User: The target is the sulfur carrier protein ThiS: MPSAIWPPACRRGGSEARQGRCRRRLPHSKDSRLPLIQVNGEDRAVSSDTILGLVRELGLDVRKVAVERNLEIVPRSLHEATPLVDGDRVELVQFVGGG

The starting minibinder is: GKKKYRIILNFPSEKLMEEFREKELKYFIAFLEDSFKDKNIKIKIKTEPYYGKNLSLEIEVDVDLEEFVKILLRARSRTKYAYLLTIEFEQ

Co-folded model of the target and the binder:
């Protein structure tokens, strides 16, 4: 089949239809039809699966950031436990100075 | 009590910062003024020298940090511009 039907998976063992079957519960390629989150107004494919991981991926100080996920504040104590879900909208504000 | 905050919007490029300043900043400010109209909010836009991809506002308001941040996040989510909000304490 031409490649116009389904984007190639991360790995292929020929041209058969088994390209995405090997265990891929989550797509790890940048397939635009699948998980994408919006961070501070920008679409972003994230390699992290939690709010904390996202904060670190962005290079922000994990102690000095406030996060809103889907219009709900995510308390700092829950950053590590809060998963990122396809279609999430995440807004972040960082603090500098003061404590 | 009255607090003084300085917020900085960090944009991906100077062009995007200028576009936001000319087209969206008034909506951003109006949202804050409306959200905190009973809190004695006063906003000064700091037209800083050219360099950088940042826009700066000084805000005096009778709101604690937690409440202030909550509204800033909402202001962040109401615009399509990509930028990071940074809050500096001016005490």
């Amino acid at each position: 089949m031409p490649s116009a039907i389904w984007p190639p998976a991360c790995r292929r063992g020929g041209s058969e239809a088994r390209q995405g079957r090997c265990r891929r519960r989550l797509p790890h390629s940048k397939d635009s039809r699948l998980p994408l989150i919006q961070v501070n107004g920008e679409d972003r494919a994230v390699s992290s699966d939690t709010i904390l991981g996202l904060v670190r991926e962005l290079g922000l100080d994990v102690r000095k950031v406030a996060v809103e996920r889907n219009l709900e504040i995510v308390p700092r104590s829950l950053h590590e436990a809060t998963p990122l879900v396809d279609g999430d909208r995440v807004e972040l504000v960082q603090f500098v100075g003061g404590g | 009590g009255k607090k003084k905050y300085r917020i900085i919007l960090n944009f991906p490029s100077e062009k995007l910062m200028e576009e936001f300043r000319e087209k969206e900043l008034k909506y951003f400010i109006a949202f804050l003024e409306d959200s905190f109209k009973d809190k004695n909010i006063k906003i000064k836009i700091k037209t800083e020298p050219y360099y950088g991809k940042n826009l700066s506002l000084e805000i005096e308001v009778d709101v604690d940090l937690e409440e202030f941040v909550k509204i800033l996040l909402r202001a962040r989510s109401r615009t399509k511009y990509a930028y990071l909000l940074t809050i500096e304490f001016e005490q």

Reply: All structures and all shifts in binding discussed here are computed predictions, with no measurement behind them.

User: What does I7V do in the binder's first strand?

Reply: Computed binding is about unchanged, so the starting design stays the running best. Neither side chain keeps a lasting contact with the target, which probably makes the lost methyl group unimportant.

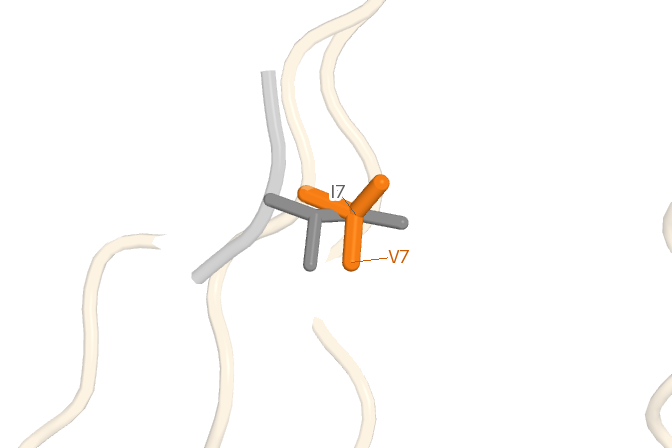
I7V, with no target residue near enough to draw; close-ups show old side chains in gray, new ones in orange and target residues in blue. In every panel, a dashed line is a polar contact in that particular model; some don't hold up in repeat predictions, and the text doesn't count them.

User: What about S77H in helix 2 with I87Y in strand 4?

Reply: The pair is expected to hurt and is dropped. Binder I87 lies against target V93 and F95, while the backbone of binder S77 hydrogen-bonds to target R89. Tyrosine may crowd that hydrophobic patch, but the variant cannot be placed reliably, and either mutation could be responsible.

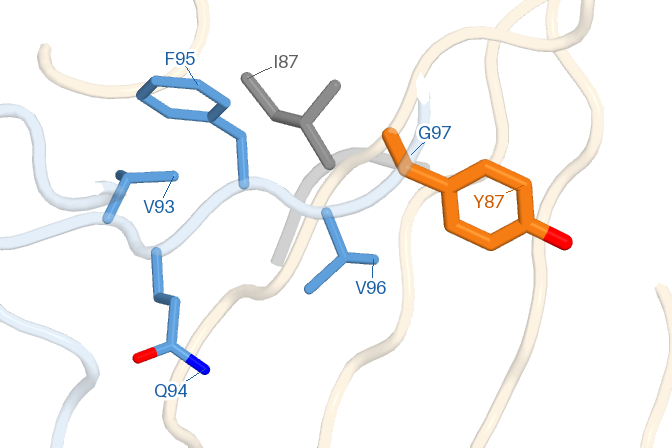
I87Y beside target V93, Q94, F95 and V96.

User: And Y83N, in the loop before strand 4?

Reply: This variant is less likely to bind, by the model, and is set aside. Binder Y83 only grazes target N40, and the variant's placement is uncertain, so the contacts do not explain the loss.

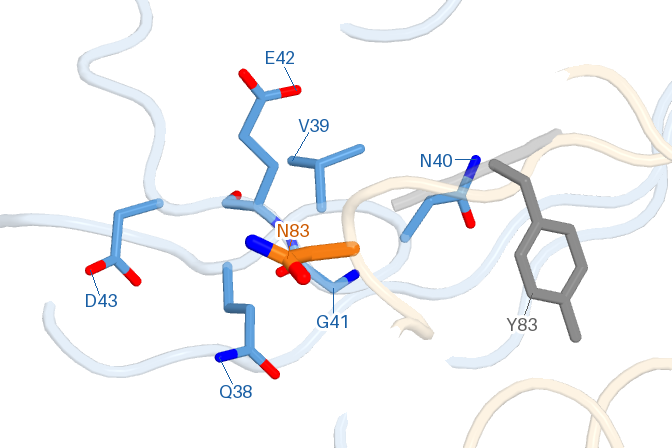
Y83N laid onto the earlier pose, near target N40, G41 and E42.

User: How does L73M in helix 2 fare with L84F in strand 4?

Reply: It is predicted to be tolerated, without displacing the starting design. Binder M73 keeps leucine's contacts with target A66, E68, E91 and V93 and adds V67. Binder F84 rests against target I5, L60 and Q94, whereas leucine made only glancing contacts, but binder T86 stops packing against target Q94. The changes may offset each other.

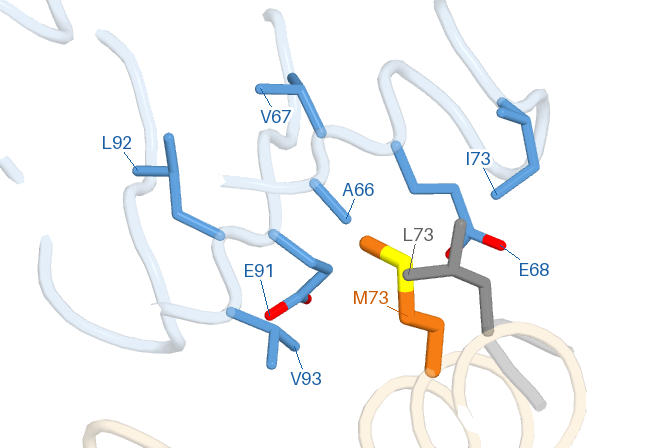
L73M among target A66, V67, E68, E91 and V93.

User: What happens with E88Y in strand 4?

Reply: Computed binding goes down, so glutamate stays. Binder E88 leans on target V96, and the tyrosine variant has no dependable binding geometry. A bulky ring may suit this spot poorly.

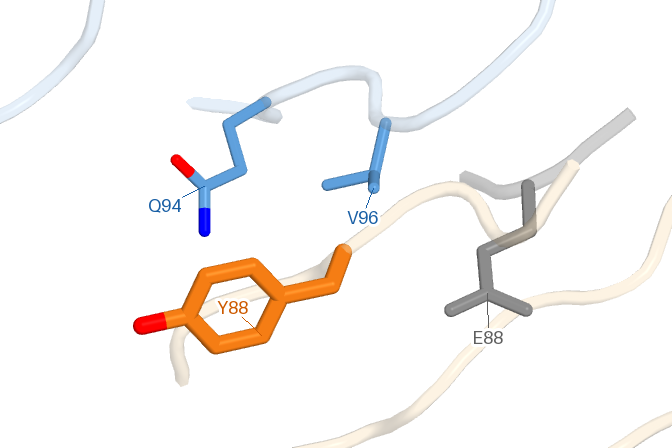
E88Y laid onto the earlier pose, beside target Q94 and V96.

User: What about S77R?

Reply: Computed binding goes up, making this the running best. In place of serine's backbone hydrogen bond to target R89, binder R77 lies along target E68, L71 and E91 and forms a salt bridge with E68. Binder A82 also gains contact with target E42. A long, positive side chain appears to complement the acidic patch, as serine and histidine probably cannot.

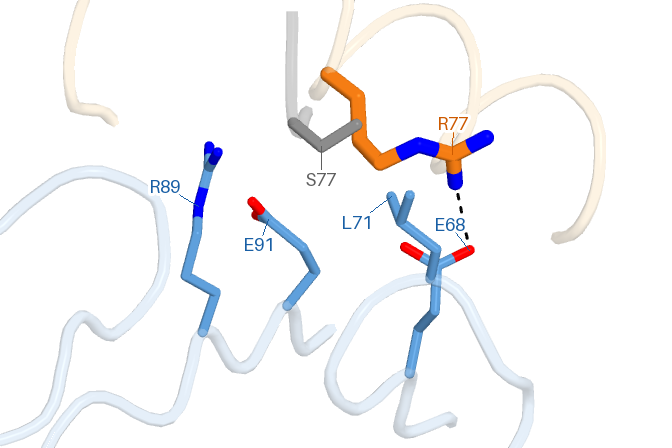
S77R with target E68, L71, R89 and E91.

User: With R77 in place, what do V69L and L73E do in helix 2?

Reply: They are predicted to be very damaging and are discarded. Binder V69 touches target F95, and binder L73 touches target E91 and V93. The variant has no trustworthy placement, but glutamate would plausibly be repelled by target E91, and the larger leucine might crowd target F95.

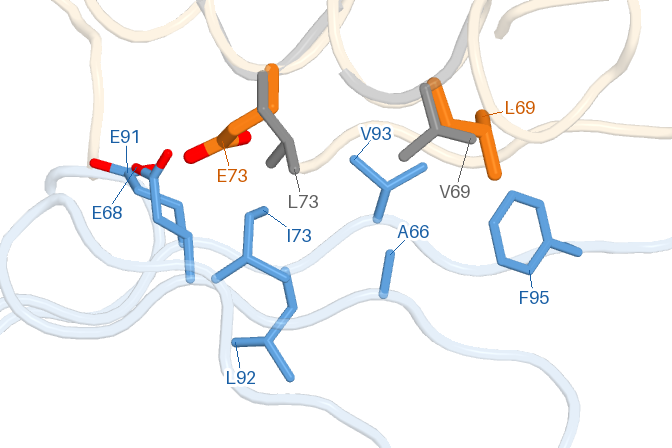
V69L and L73E laid onto the earlier pose, near target E68, E91, V93 and F95.

User: And A82L in the loop, together with L84Q?

Reply: This variant is inferior by the score and is not kept. Binder A82 nestles against target G41 and E42, whereas leucine merely brushes target N40. Binder Q84 reaches target W6, but binder R76 and Y83 lose hydrogen bonds to the backbone of target N40. The loop may need a small residue to sit close.

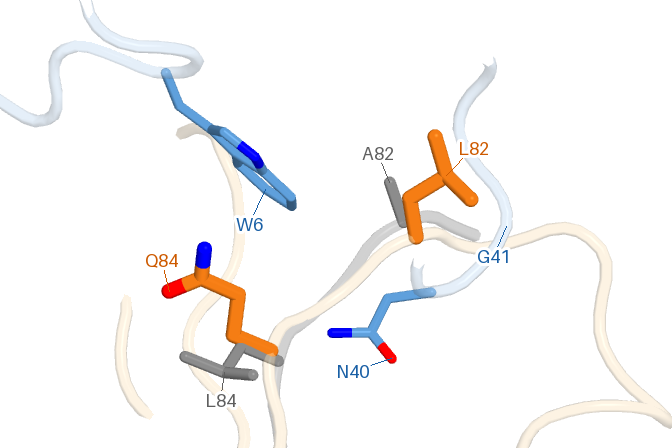
A82L and L84Q near target W6, N40 and G41, with the old binder laid onto the new pose.

User: What about R76L in helix 2 with L85F in strand 4?

Reply: Computed binding falls sharply, and the running best stands. Leucine cannot reproduce binder R76's salt bridge to target E91 or its hydrogen bond to target N40. Phenylalanine may also be too large where binder L85 meets target V93. With no reliable complex, both explanations remain inferences.

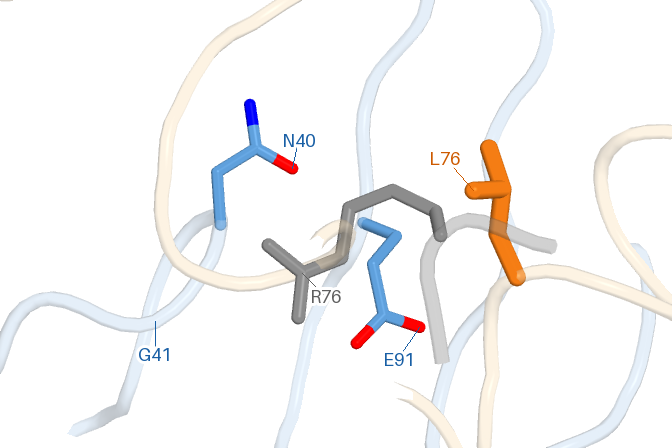
R76L beside target N40, G41 and E91.

User: How about R76K with I87Y?

Reply: This variant is far less likely to bind, by the model, and is dropped. Its placement is unresolved. Lysine keeps the charge but may not span target N40 and E91 as arginine does. I87Y also appeared in an earlier losing pair, so lysine cannot be singled out.

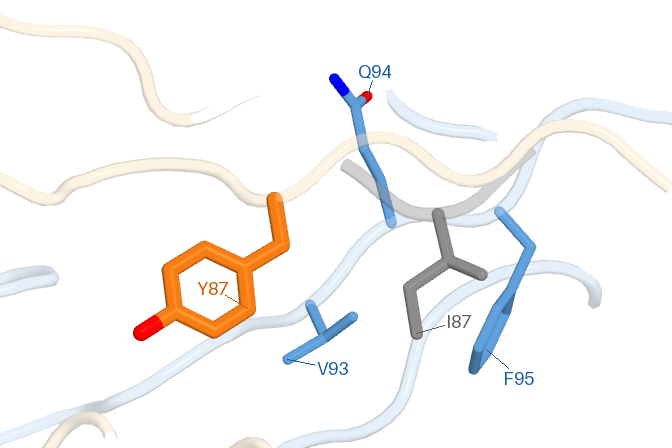
I87Y laid onto the earlier pose, beside target V93, Q94 and F95.

User: What do L73M and L85V do together?

Reply: Computed binding rises greatly, and both join R77 in the running best. Binder M73 retains target E91 and V93 and adds A66, V67, E68 and I73. Binder V85 preserves the contact with target V93 and the backbone hydrogen bond to target Q94. Elsewhere, binder N10, V69 and Y83 gain contacts with target W6, V93 and N40, respectively.

Flexible methionine may mould to the target's sheet, while valine favors a strand conformation. Since L73M brought no gain alongside L84F earlier, it cannot take the credit alone.

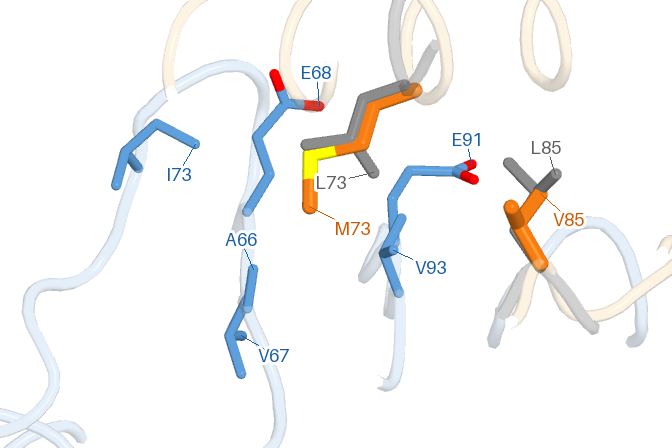
L73M and L85V near target A66, E68, I73 and V93, with the old binder laid onto the new pose.

User: From there, what about M73H with F89M, just past strand 4?

Reply: The mutations are expected to hurt, and neither is retained. Binder H73 picks up target L92 but loses A66, V67 and I73. Binder M89 still touches target F95 and makes backbone hydrogen bonds, while binder N10 loses its backbone bond to target W6. The rigid, more polar histidine may cover the sheet less well, though its effect is not isolated.

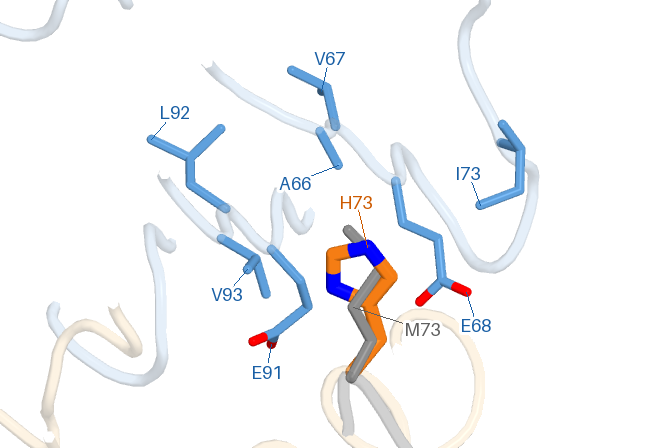
M73H among target A66, V67, E68, I73 and V93.

User: And L84T with V85L?

Reply: The variant is far inferior by the score, so L84 and V85 stay. Binder L84 contacts target I5, L92 and Q94, which the shorter threonine may not reach, and V85L undoes half of the earlier winning pair. No dependable structure emerges to distinguish these possibilities.

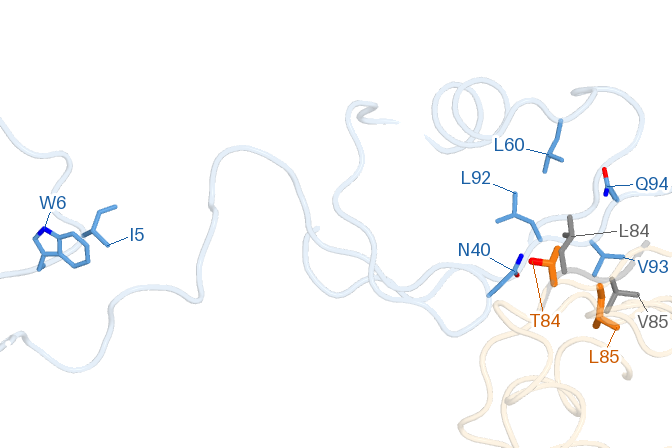
L84T and V85L near target I5, L92, V93 and Q94.

User: What does Y83R do?

Reply: It is predicted to be highly damaging, and tyrosine stays. The backbone hydrogen bond to target N40 survives, but binder N10, A82 and L84 lose contacts with target W6, G41 and I5, respectively. Since asparagine also fares poorly, tyrosine may help hold this region in shape.

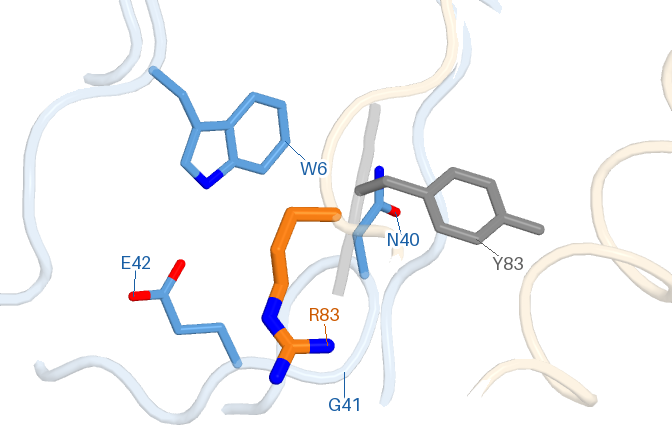
Y83R with target W6, N40, G41 and E42.

User: What about N10T in strand 1 with E88D?

Reply: The pair is predicted to be advantageous and enters the running best. Binder T10 only skims target S3 and W6, giving up asparagine's hydrogen bonds to W6, while binder D88 touches target V96 as glutamate did. These contacts do not account for the gain.

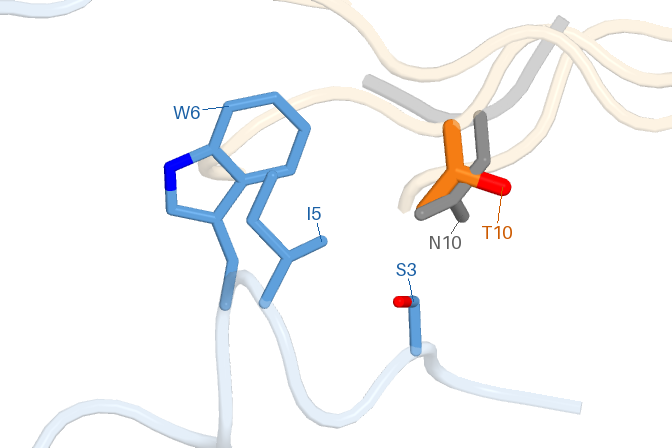
N10T near target S3, I5 and W6.

User: How do D88A and F89Q fare?

Reply: Computed binding drops steeply, so both are rejected. Binder A88 scarcely reaches target V96, and binder Q89 loses phenylalanine's packing with target F95 and backbone bond to V96. Binder M73, Y83 and L84 also lose contacts, although R76 gains some. This end of the strand seems to help anchor the interface.

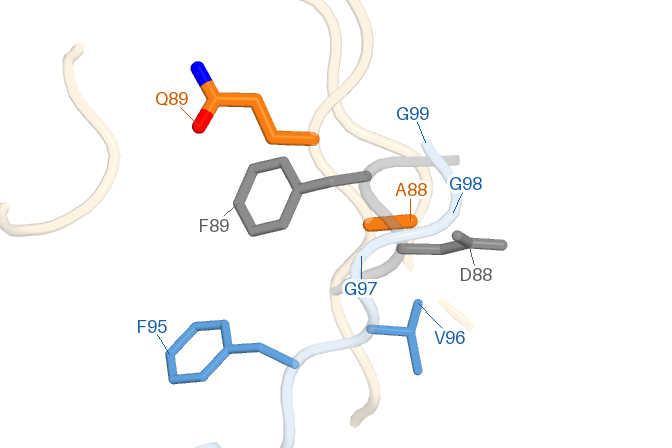
D88A and F89Q beside target F95, V96, G97 and G98.

User: And P12V, in the loop after strand 1?

Reply: The variant is about level by the score, and proline stays. Valine gives up proline's contact with target W6, and binder L84 loses target I5 and L92, while binder R76 gains a hydrogen bond to target N40. The proline contact appears dispensable.

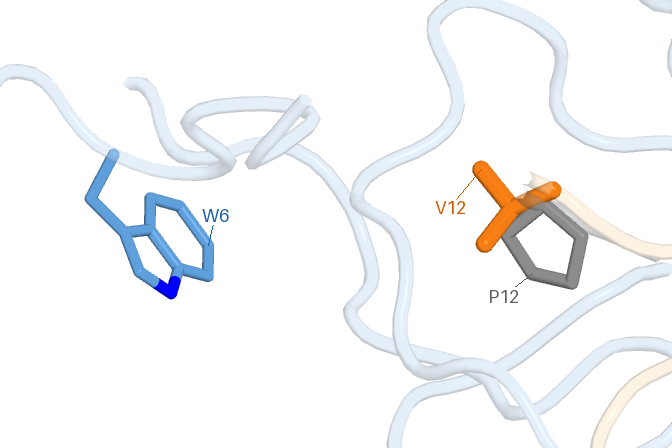
P12V beside target W6.

User: What about V85S with F89N?

Reply: Computed binding goes down, leaving the running best unchanged. Both positions keep their backbone hydrogen bonds, and binder S85 still meets target V93. However, binder N89 loses target F95, binder L84 loses target I5 and L92, and binder R77 approaches the likewise positive target R89. Backbone pairing apparently needs hydrophobic support.

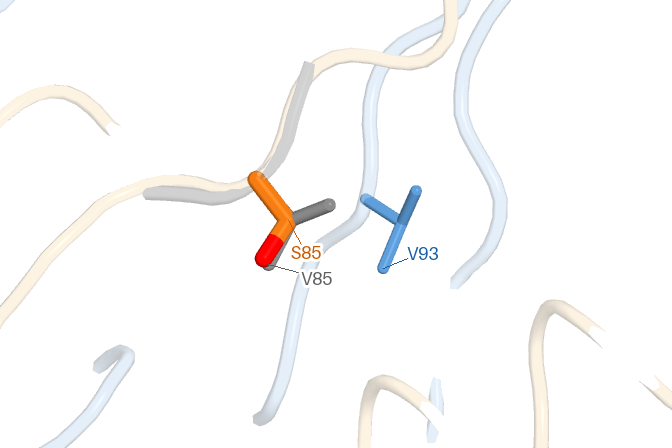
V85S beside target V93.

User: Which design is best overall, and what does this target want?

Reply: The best carries N10T, L73M, S77R, L85V and E88D, and is far more likely to bind than the start, by the model: GKKKYRIILTFPSEKLMEEFREKELKYFIAFLEDSFKDKNIKIKIKTEPYYGKNLSLEIEVDVDLEEFVKILMRARRRTKYAYLVTIDFEQ

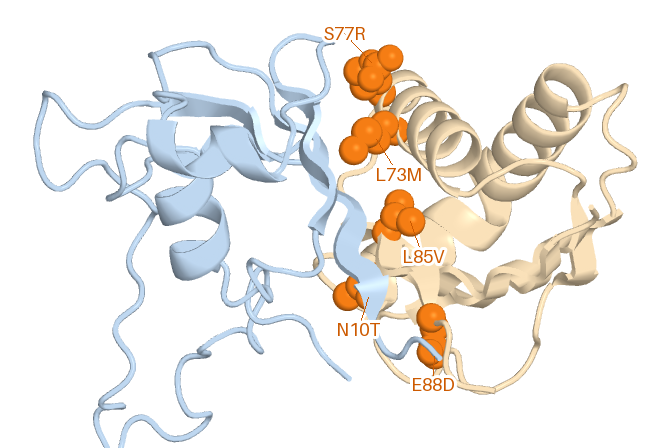
The final complex, with the target pale blue, the binder pale orange and side chains that differ from the start as orange spheres.

The predictions favor a binder strand that pairs its backbone with target Q94 and V96, with binder V85, I87 and F89 covering target V93 and F95, helped by binder L65 and V69. On the helix, they favor flexible, hydrophobic M73, plus R76 and R77 to form salt bridges with target E91 and E68. Nearby, the preferred binder keeps a small A82, an aromatic Y83, a hydrophobic L84 and an acidic residue at 88.

They disfavor replacing binder Y83 or putting tyrosine at 88. Judging only from paired mutations, they also argue against losing binder R76, adding bulk at 82, 85 or 87, and placing polar side chains at 73, 84, 85 or 89.